Study questions on a designed minibinder for a DUF1285 domain-containing protein

The target is a DUF1285 domain-containing protein from Permianibacter.

Target sequence: MSNEKLEALSARLGQAGRDSRNWSPSHCGDIDIRIDRDGQWHYLDSPIQRLELVKLFASVLRFEEGEYFLVTPVEKLRIQVEDAPFLIADADLLAEGQPEQRVQMKTTLGEVFELDAEHPIKMLGEGDETKPYAHVRDGLWGLLSRPCYYRLVEQVETLPDQEDQYGLFSRGLWFRLL

Starting binder sequence: MSEEEVLEVLADFIEEYIERRLEEGGYDEEEYRALVALALVSQAVEAGDYEEAERFLREGPRNHEEVERVFREALRR

Modelled complex:
Amino acid sequence: MSNEKLEALSARLGQAGRDSRNWSPSHCGDIDIRIDRDGQWHYLDSPIQRLELVKLFASVLRFEEGEYFLVTPVEKLRIQVEDAPFLIADADLLAEGQPEQRVQMKTTLGEVFELDAEHPIKMLGEGDETKPYAHVRDGLWGLLSRPCYYRLVEQVETLPDQEDQYGLFSRGLWFRLL
Amino acid sequence: MSEEEVLEVLADFIEEYIERRLEEGGYDEEEYRALVALALVSQAVEAGDYEEAERFLREGPRNHEEVERVFREALRR
Repeated sequence: MSNEKLEALSARLGQAGRDSRNWSPSHCGDIDIRIDRDGQWHYLDSPIQRLELVKLFASVLRFEEGEYFLVTPVEKLRIQVEDAPFLIADADLLAEGQPEQRVQMKTTLGEVFELDAEHPIKMLGEGDETKPYAHVRDGLWGLLSRPCYYRLVEQVETLPDQEDQYGLFSRGLWFRLL
Repeated sequence: MSEEEVLEVLADFIEEYIERRLEEGGYDEEEYRALVALALVSQAVEAGDYEEAERFLREGPRNHEEVERVFREALRR
């Protein structure tokens, strides 16, 4: 790359930056980013392959009025989410069988939480399309991956008077999984 | 070298810069948002969306300072 072309590009970028210095942070736009049903991030239908970039994007992800945004210094950029913004691929029972039992969950991006009142699980959808979701943070939900869900289902209990409900206790609360 | 080829080289430097800054840690929210703007440049270049990559570079007030530092480093090579 020639130094002349680098300097010309740098001069153009410097000029543009000065021209935008009054930019409002509340500006709203769109970007062709999509989180698919498996939690994979895409730009223009091409997978974003570097996990650290995906984690960085997720760190500024916001859910507002039914829509998802990435927040930059100059604008909020609307993105598309096909199902849930997070995929939960790991779940473990801590202190299994004890009163202090906790169901710990982990997203594919490294978010870790336990099922409790702040992080409930919800079974959403109708009939055969019912899917398990858990609240991760700030109105952002994660879909449990099929392997993760089936492993949890293998450990479910019943309540004495609830013959058709199967679930798990976490931090003293009951969460239905079936 | 075309502008597209310059943007490709810039994207490589941006990715290295971001990785280093994330390893250093200690950022506030404004710096994370600025890093996101740089990451969008890199991702747009990777997808061949050079017009959008240039827009992100031009329109981020913090971006031009970081990009100019990256360019100055590249020019010293």

Every structure and every verdict on binding here is a computed prediction, scored from a modelled interface, and none has been measured.

Q: Round 1 starts from the starting design, which serves as the first reference. Do F56I and F71Y, made together, leave binding unchanged?

A: No, predicted binding goes down, by a large margin, and the reference stays. Phe56, on the binder's third helix, only grazes the target's Tyr43, and Phe71, on the fourth helix, has no lasting contact. With both substitutions the model no longer settles on a reliable arrangement. Isoleucine lacks an aromatic ring and tyrosine adds a polar hydroxyl, so either may be unwelcome; the pair cannot say which matters.

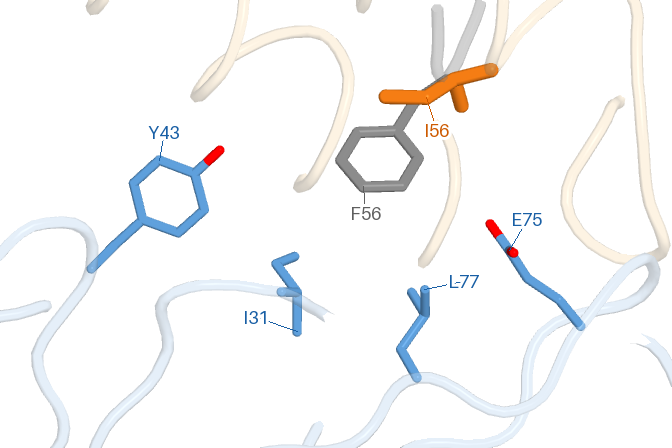
Close-up of F56I with the target's Ile31, Tyr43, Glu75 and Leu77; the old side chain is gray, the new one orange and the target's residues blue. Only one of the repeated predictions is pictured each time, with dashes for its possible hydrogen bonds; the description keeps to bonds found in a majority of the models.

Q: In round 2, I was wondering whether you might tell me if the L40A change makes this a weaker binder of the target.

A: Yes, a much weaker binder, by prediction, so the reference stands. Leu40 sits on the second helix and shows no steady contact with the target, yet the model loses its grip on the complex when it becomes alanine. The likely reason is lost hydrophobic bulk, though the contacts themselves do not show this.

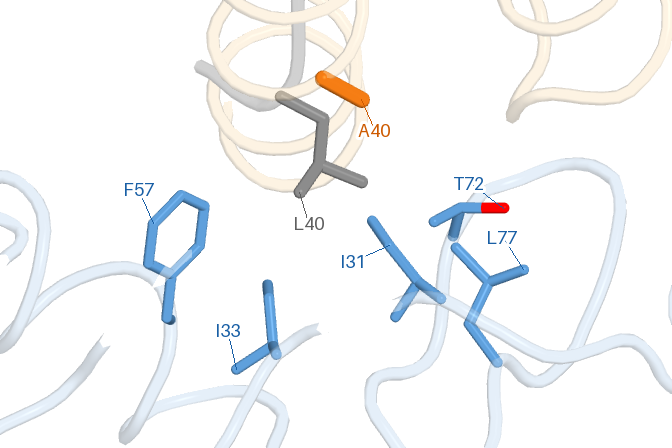
Close-up of L40A with the target's Ile31, Ile33, Phe57, Thr72 and Leu77.

Q: In round 3, how do L40V and L57M together alter the way the binder recognises the target?

A: Predicted recognition worsens greatly, and the reference is kept. Leu40 on helix 2 and Leu57 on helix 3 both lack steady target contacts beforehand, and afterwards no dependable placement emerges. Valine is smaller than leucine, which may count against it at position 40, but L57M comes along and its share is unknown.

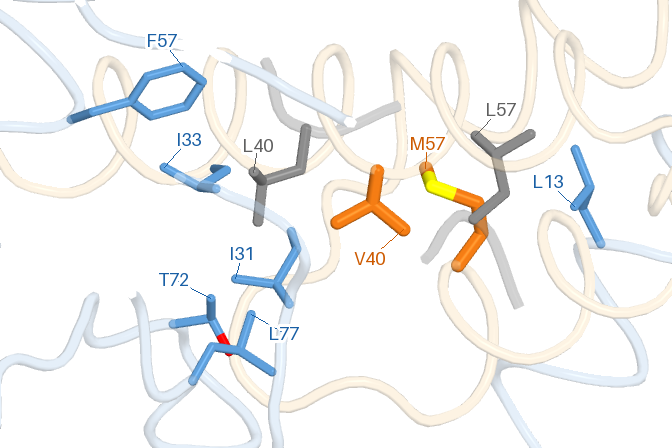
Close-up of L40V and L57M with the target's Leu13, Ile31, Ile33, Phe57, Thr72 and Leu77.

Q: In round 4, do E54M and R55Q, made together, leave binding unchanged?

A: No, binding is predicted to fall sharply, and the reference remains. These neighbours on helix 3 make no steady contact in the reference, and the modelled complex becomes unreliable once they change. Both substitutions remove a charge, which may be the trouble, but no lost contact proves it and the two effects cannot be separated.

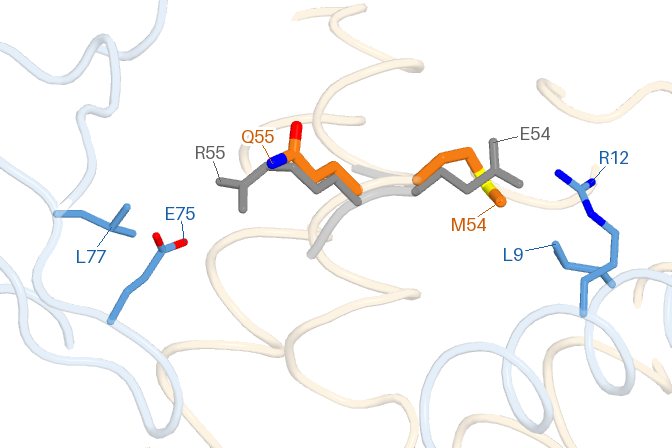
Close-up of R55Q and E54M with the target's Leu9, Arg12, Glu75 and Leu77.

Q: In round 5, might I ask whether I18V makes this a weaker binder of the target?

A: Yes, far weaker in the prediction, so it is not carried forward. Ile18, on the first helix, lightly touches the target's Leu53 and Leu56. Valine is just as oily but slightly smaller, so it may reach those leucines less well. That is a small change for so large a drop, and the contacts do not fully account for it.

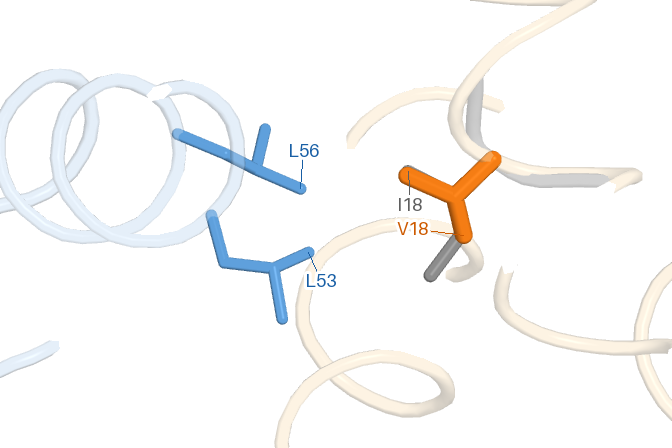
Close-up of I18V with the target's Leu53 and Leu56.

Q: In round 6, how does D49T alter the way the binder recognises the target?

A: Recognition is expected to be much worse, and the reference holds. Asp49 lies in a loop and has no steady partner on the target, but with threonine there the model cannot place the binder dependably. Threonine is polar but uncharged, so the missing negative charge may matter; the contacts offer no direct explanation.

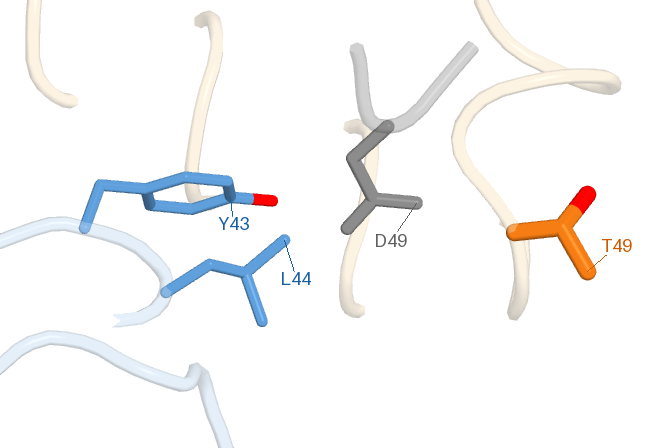
Close-up of D49T with the target's Tyr43 and Leu44.

Q: In round 7, does E68Q leave binding unchanged?

A: No, predicted binding drops heavily, and the reference stays in place. Glu68, on helix 4, touches nothing on the target steadily. Glutamine is close to it in size but neutral, so charge is the obvious difference. Why that should cost so much is not visible in the contacts.

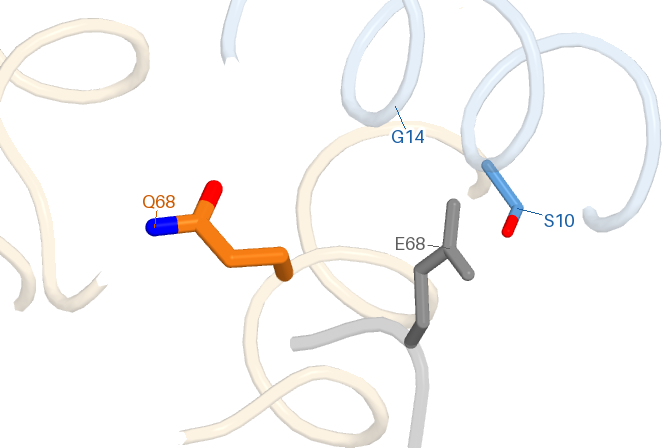
Close-up of E68Q with the target's Ser10 and Gly14.

Q: In round 8, can you tell me whether A39I and V67F together make this a weaker binder of the target?

A: Yes, much weaker, according to the model, and neither is kept. Ala39, on helix 2, skims the target's Leu53, while Val67, on helix 4, has no steady contact. Both substitutions add bulk, and the model then finds no trustworthy fit. Crowding is a reasonable guess, but which side chain causes it is unresolved.

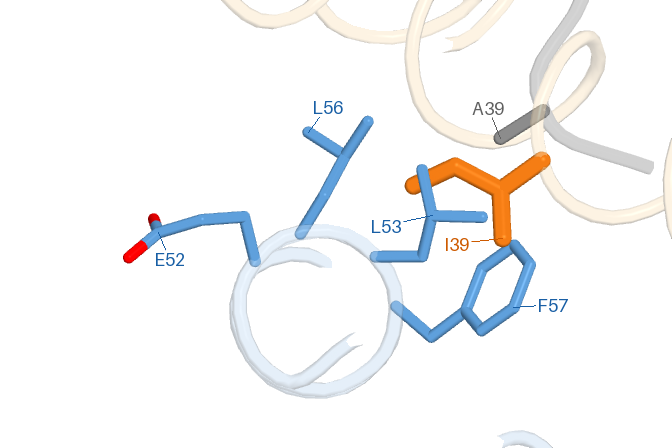
Close-up of A39I with the target's Glu52, Leu53, Leu56 and Phe57.

Q: In round 9, how does R33F alter the way the binder recognises the target?

A: Recognition improves greatly in the prediction, and R33F becomes part of the new reference. Arg33, on helix 2, has no steady contact; Phe33 rests against the target's Ser20, Trp23, Val60, Thr72 and Pro73. The binder also shifts: Glu15 now meets Leu53, Glu19 meets Glu52 and Tyr32 hydrogen-bonds to Ser59, while Val36 gives up Phe57. An aromatic ring probably suits this largely hydrophobic patch better than a charged side chain does.

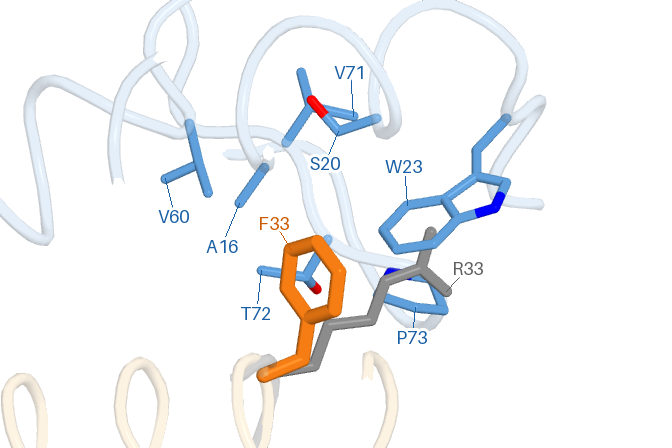
Close-up of R33F, with the old binder laid onto the new pose and the target's Ala16, Ser20, Trp23, Val60, Val71, Thr72 and Pro73 drawn.

Q: In round 10, does A47S leave binding unchanged?

A: No, binding is predicted to go down, and by a lot, so the reference keeps Ala47. This helix 2 residue sits against the target's Tyr43 and Leu44; serine keeps only Tyr43. The binder shifts as well, losing a salt bridge from Glu19 to the target's Arg50 and the contact of Gln43 with Leu53. Serine's polar hydroxyl may fit poorly beside a leucine.

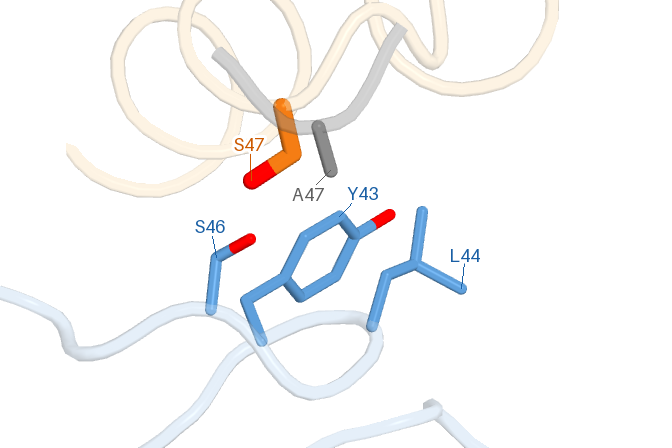
Close-up of A47S with the target's Tyr43, Leu44 and Ser46.

Q: In round 11, I was wondering whether E15D and H64S together make this a weaker binder of the target.

A: Not weaker; stronger, by prediction, and both substitutions join the reference. On helix 1, Glu15 touches the target's Arg50 and Leu53 and forms a salt bridge with Arg50. Asp15 keeps the salt bridge but not the Leu53 contact. Residue 64, in a loop, has no steady contact either way. Contacts from Glu19 to Glu52 and from Gln43 to Leu53 and Phe57 also go. The retained charge pairing suits Arg50, but the contacts do not explain the gain, nor which substitution brings it.

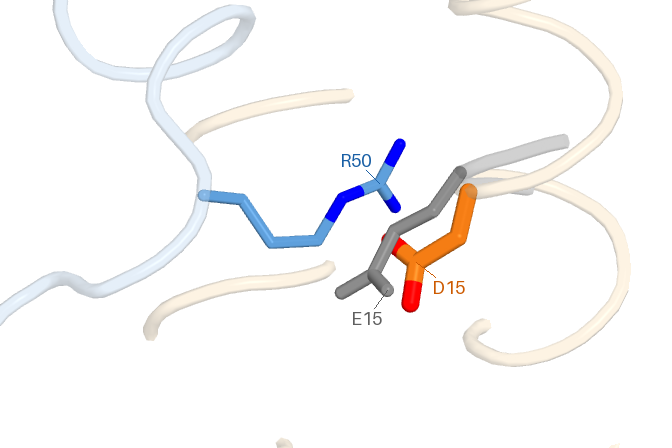
Close-up of E15D, with the old binder laid onto the new pose and the target's Arg50 drawn.

Q: In round 12, how do M1S and F33V together alter the way the binder recognises the target?

A: Recognition is predicted to worsen greatly, and the reference is unchanged. Met1 loses its faint touch on the target's Leu6. Phe33 leaves Val60 and Thr72, and Val33 meets Trp23 and Pro73 instead. New contacts appear, with Leu22 on Glu52, Glu29 hydrogen-bonded to Trp23 and Tyr32 on Val60, yet they do not rescue the design. Valine's smaller, non-aromatic side chain may fill the patch less well, though M1S could contribute.

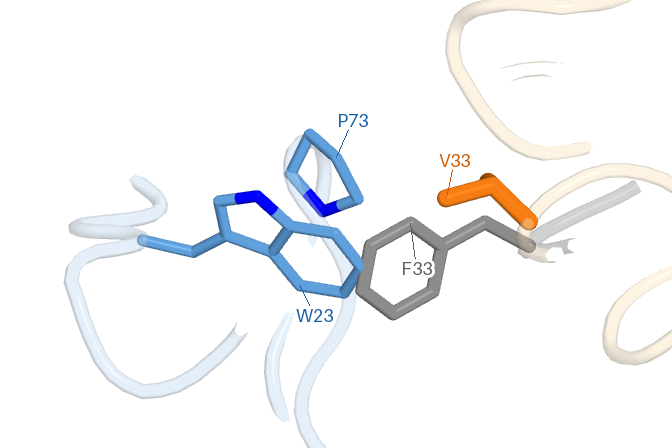
Close-up of F33V, with the old binder laid onto the new pose and the target's Trp23 and Pro73 drawn.

Q: In round 13, do Y32F and R55Q, made together, leave binding unchanged?

A: No, the model has binding falling steeply, and the reference survives. Tyr32, on helix 2, lies against the target's Leu56 and Ser59 and hydrogen-bonds to Ser59; Arg55, on helix 3, forms a salt bridge with Glu75. Afterwards no arrangement is reliable. Phenylalanine lacks the hydroxyl and glutamine lacks the charge, so either loss could hurt.

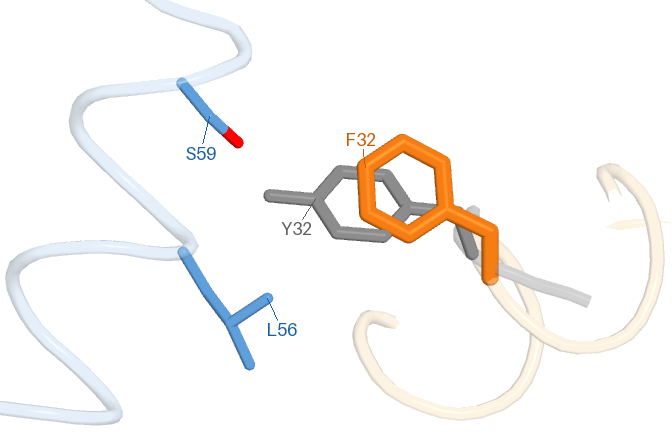
Close-up of Y32F with the target's Leu56 and Ser59.

Q: In round 14, would you say that G60D and F71I together make this a weaker binder of the target?

A: Yes, a weaker binder in the prediction, plainly though not drastically, and the reference stays. In a loop, Asp60 gains contact with the target's Val74. On helix 4, Phe71 rests on Leu9 and Leu13, whereas Ile71 meets Ser10 instead, and the pose shifts. Losing the aromatic contact with two leucines is a likely cost, but G60D may share the blame.

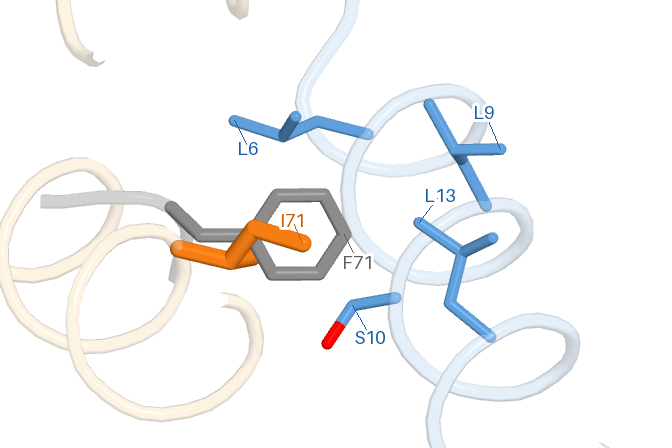
Close-up of F71I with the target's Leu6, Leu9, Ser10 and Leu13.

Q: In round 15, how does L35F alter the way the binder recognises the target?

A: Recognition becomes far worse, as modelled, and the reference keeps Leu35. This helix 2 residue only brushes the target's Leu56. Phenylalanine is also hydrophobic but bulkier and aromatic, and the model cannot seat the resulting binder with any certainty. A problem of size or shape seems likelier than one of polarity.

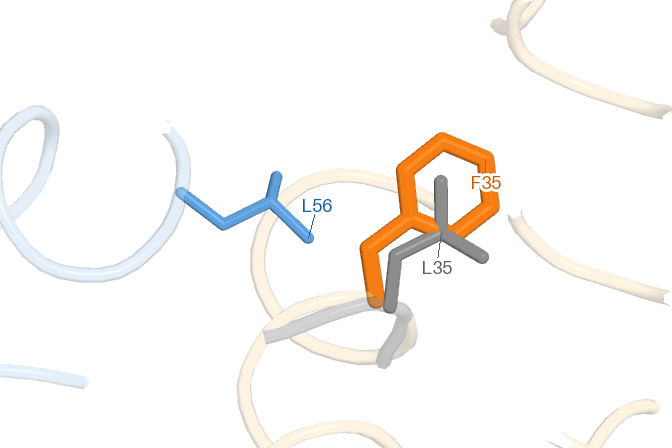
Close-up of L35F with the target's Leu56.

Q: In round 16, do D15E and V36E, made together, leave binding unchanged?

A: No, predicted binding goes down severely, and neither is adopted. Asp15 holds its salt bridge with the target's Arg50, and Val36, on helix 2, nestles against Leu56 and Val60. With both changed, the modelled interface is no longer dependable. Glutamate at 15 keeps the negative charge, while glutamate at 36 puts a charge beside hydrophobic residues, a probable but unisolated cause.

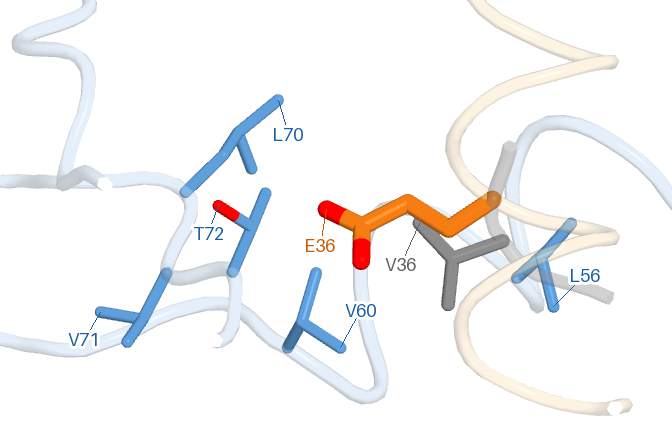
Close-up of V36E with the target's Leu56, Val60, Leu70, Val71 and Thr72.

The best design overall is therefore the reference from round 11, carrying R33F, E15D and H64S, and it is predicted to bind far better than the start.

Final binder sequence: MSEEEVLEVLADFIDEYIERRLEEGGYDEEEYFALVALALVSQAVEAGDYEEAERFLREGPRNSEEVERVFREALRR

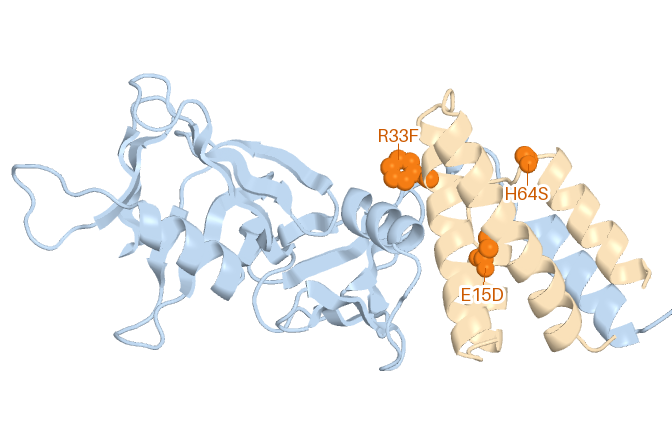
The whole final complex, with the target pale blue, the binder pale orange and the side chains that differ from the start shown as orange spheres.

Q: What does this target want from a binder?

A: The predictions favor a second helix that presents a mostly hydrophobic face. Position 33 has the clearest lesson: phenylalanine, against the target's Val60, Thr72 and Pro73, beats arginine on its own, and valine fares badly alongside M1S. Leucine is favored at 40, where alanine alone fails, and small alanine at 47, beside Tyr43. Val36 suits the Leu56 and Val60 surface, and a charge there is best avoided, though that test was paired.

Around this core, the predictions favor polar groups with matching partners: a negative charge at 15 for Arg50, tyrosine at 32 for Ser59 and arginine at 55 for Glu75. Whether aspartate truly beats glutamate at 15 remains open, since both comparisons include another substitution. Asp49 is worth keeping, as it contacts Tyr43 and Leu44 in the final model. On helix 4, phenylalanine at 71 looks preferable beside Leu9 and Leu13, again from paired tests only. Finally, Ile18, Leu35 and Glu68 show that a residue with little or no visible contact can still be costly to change.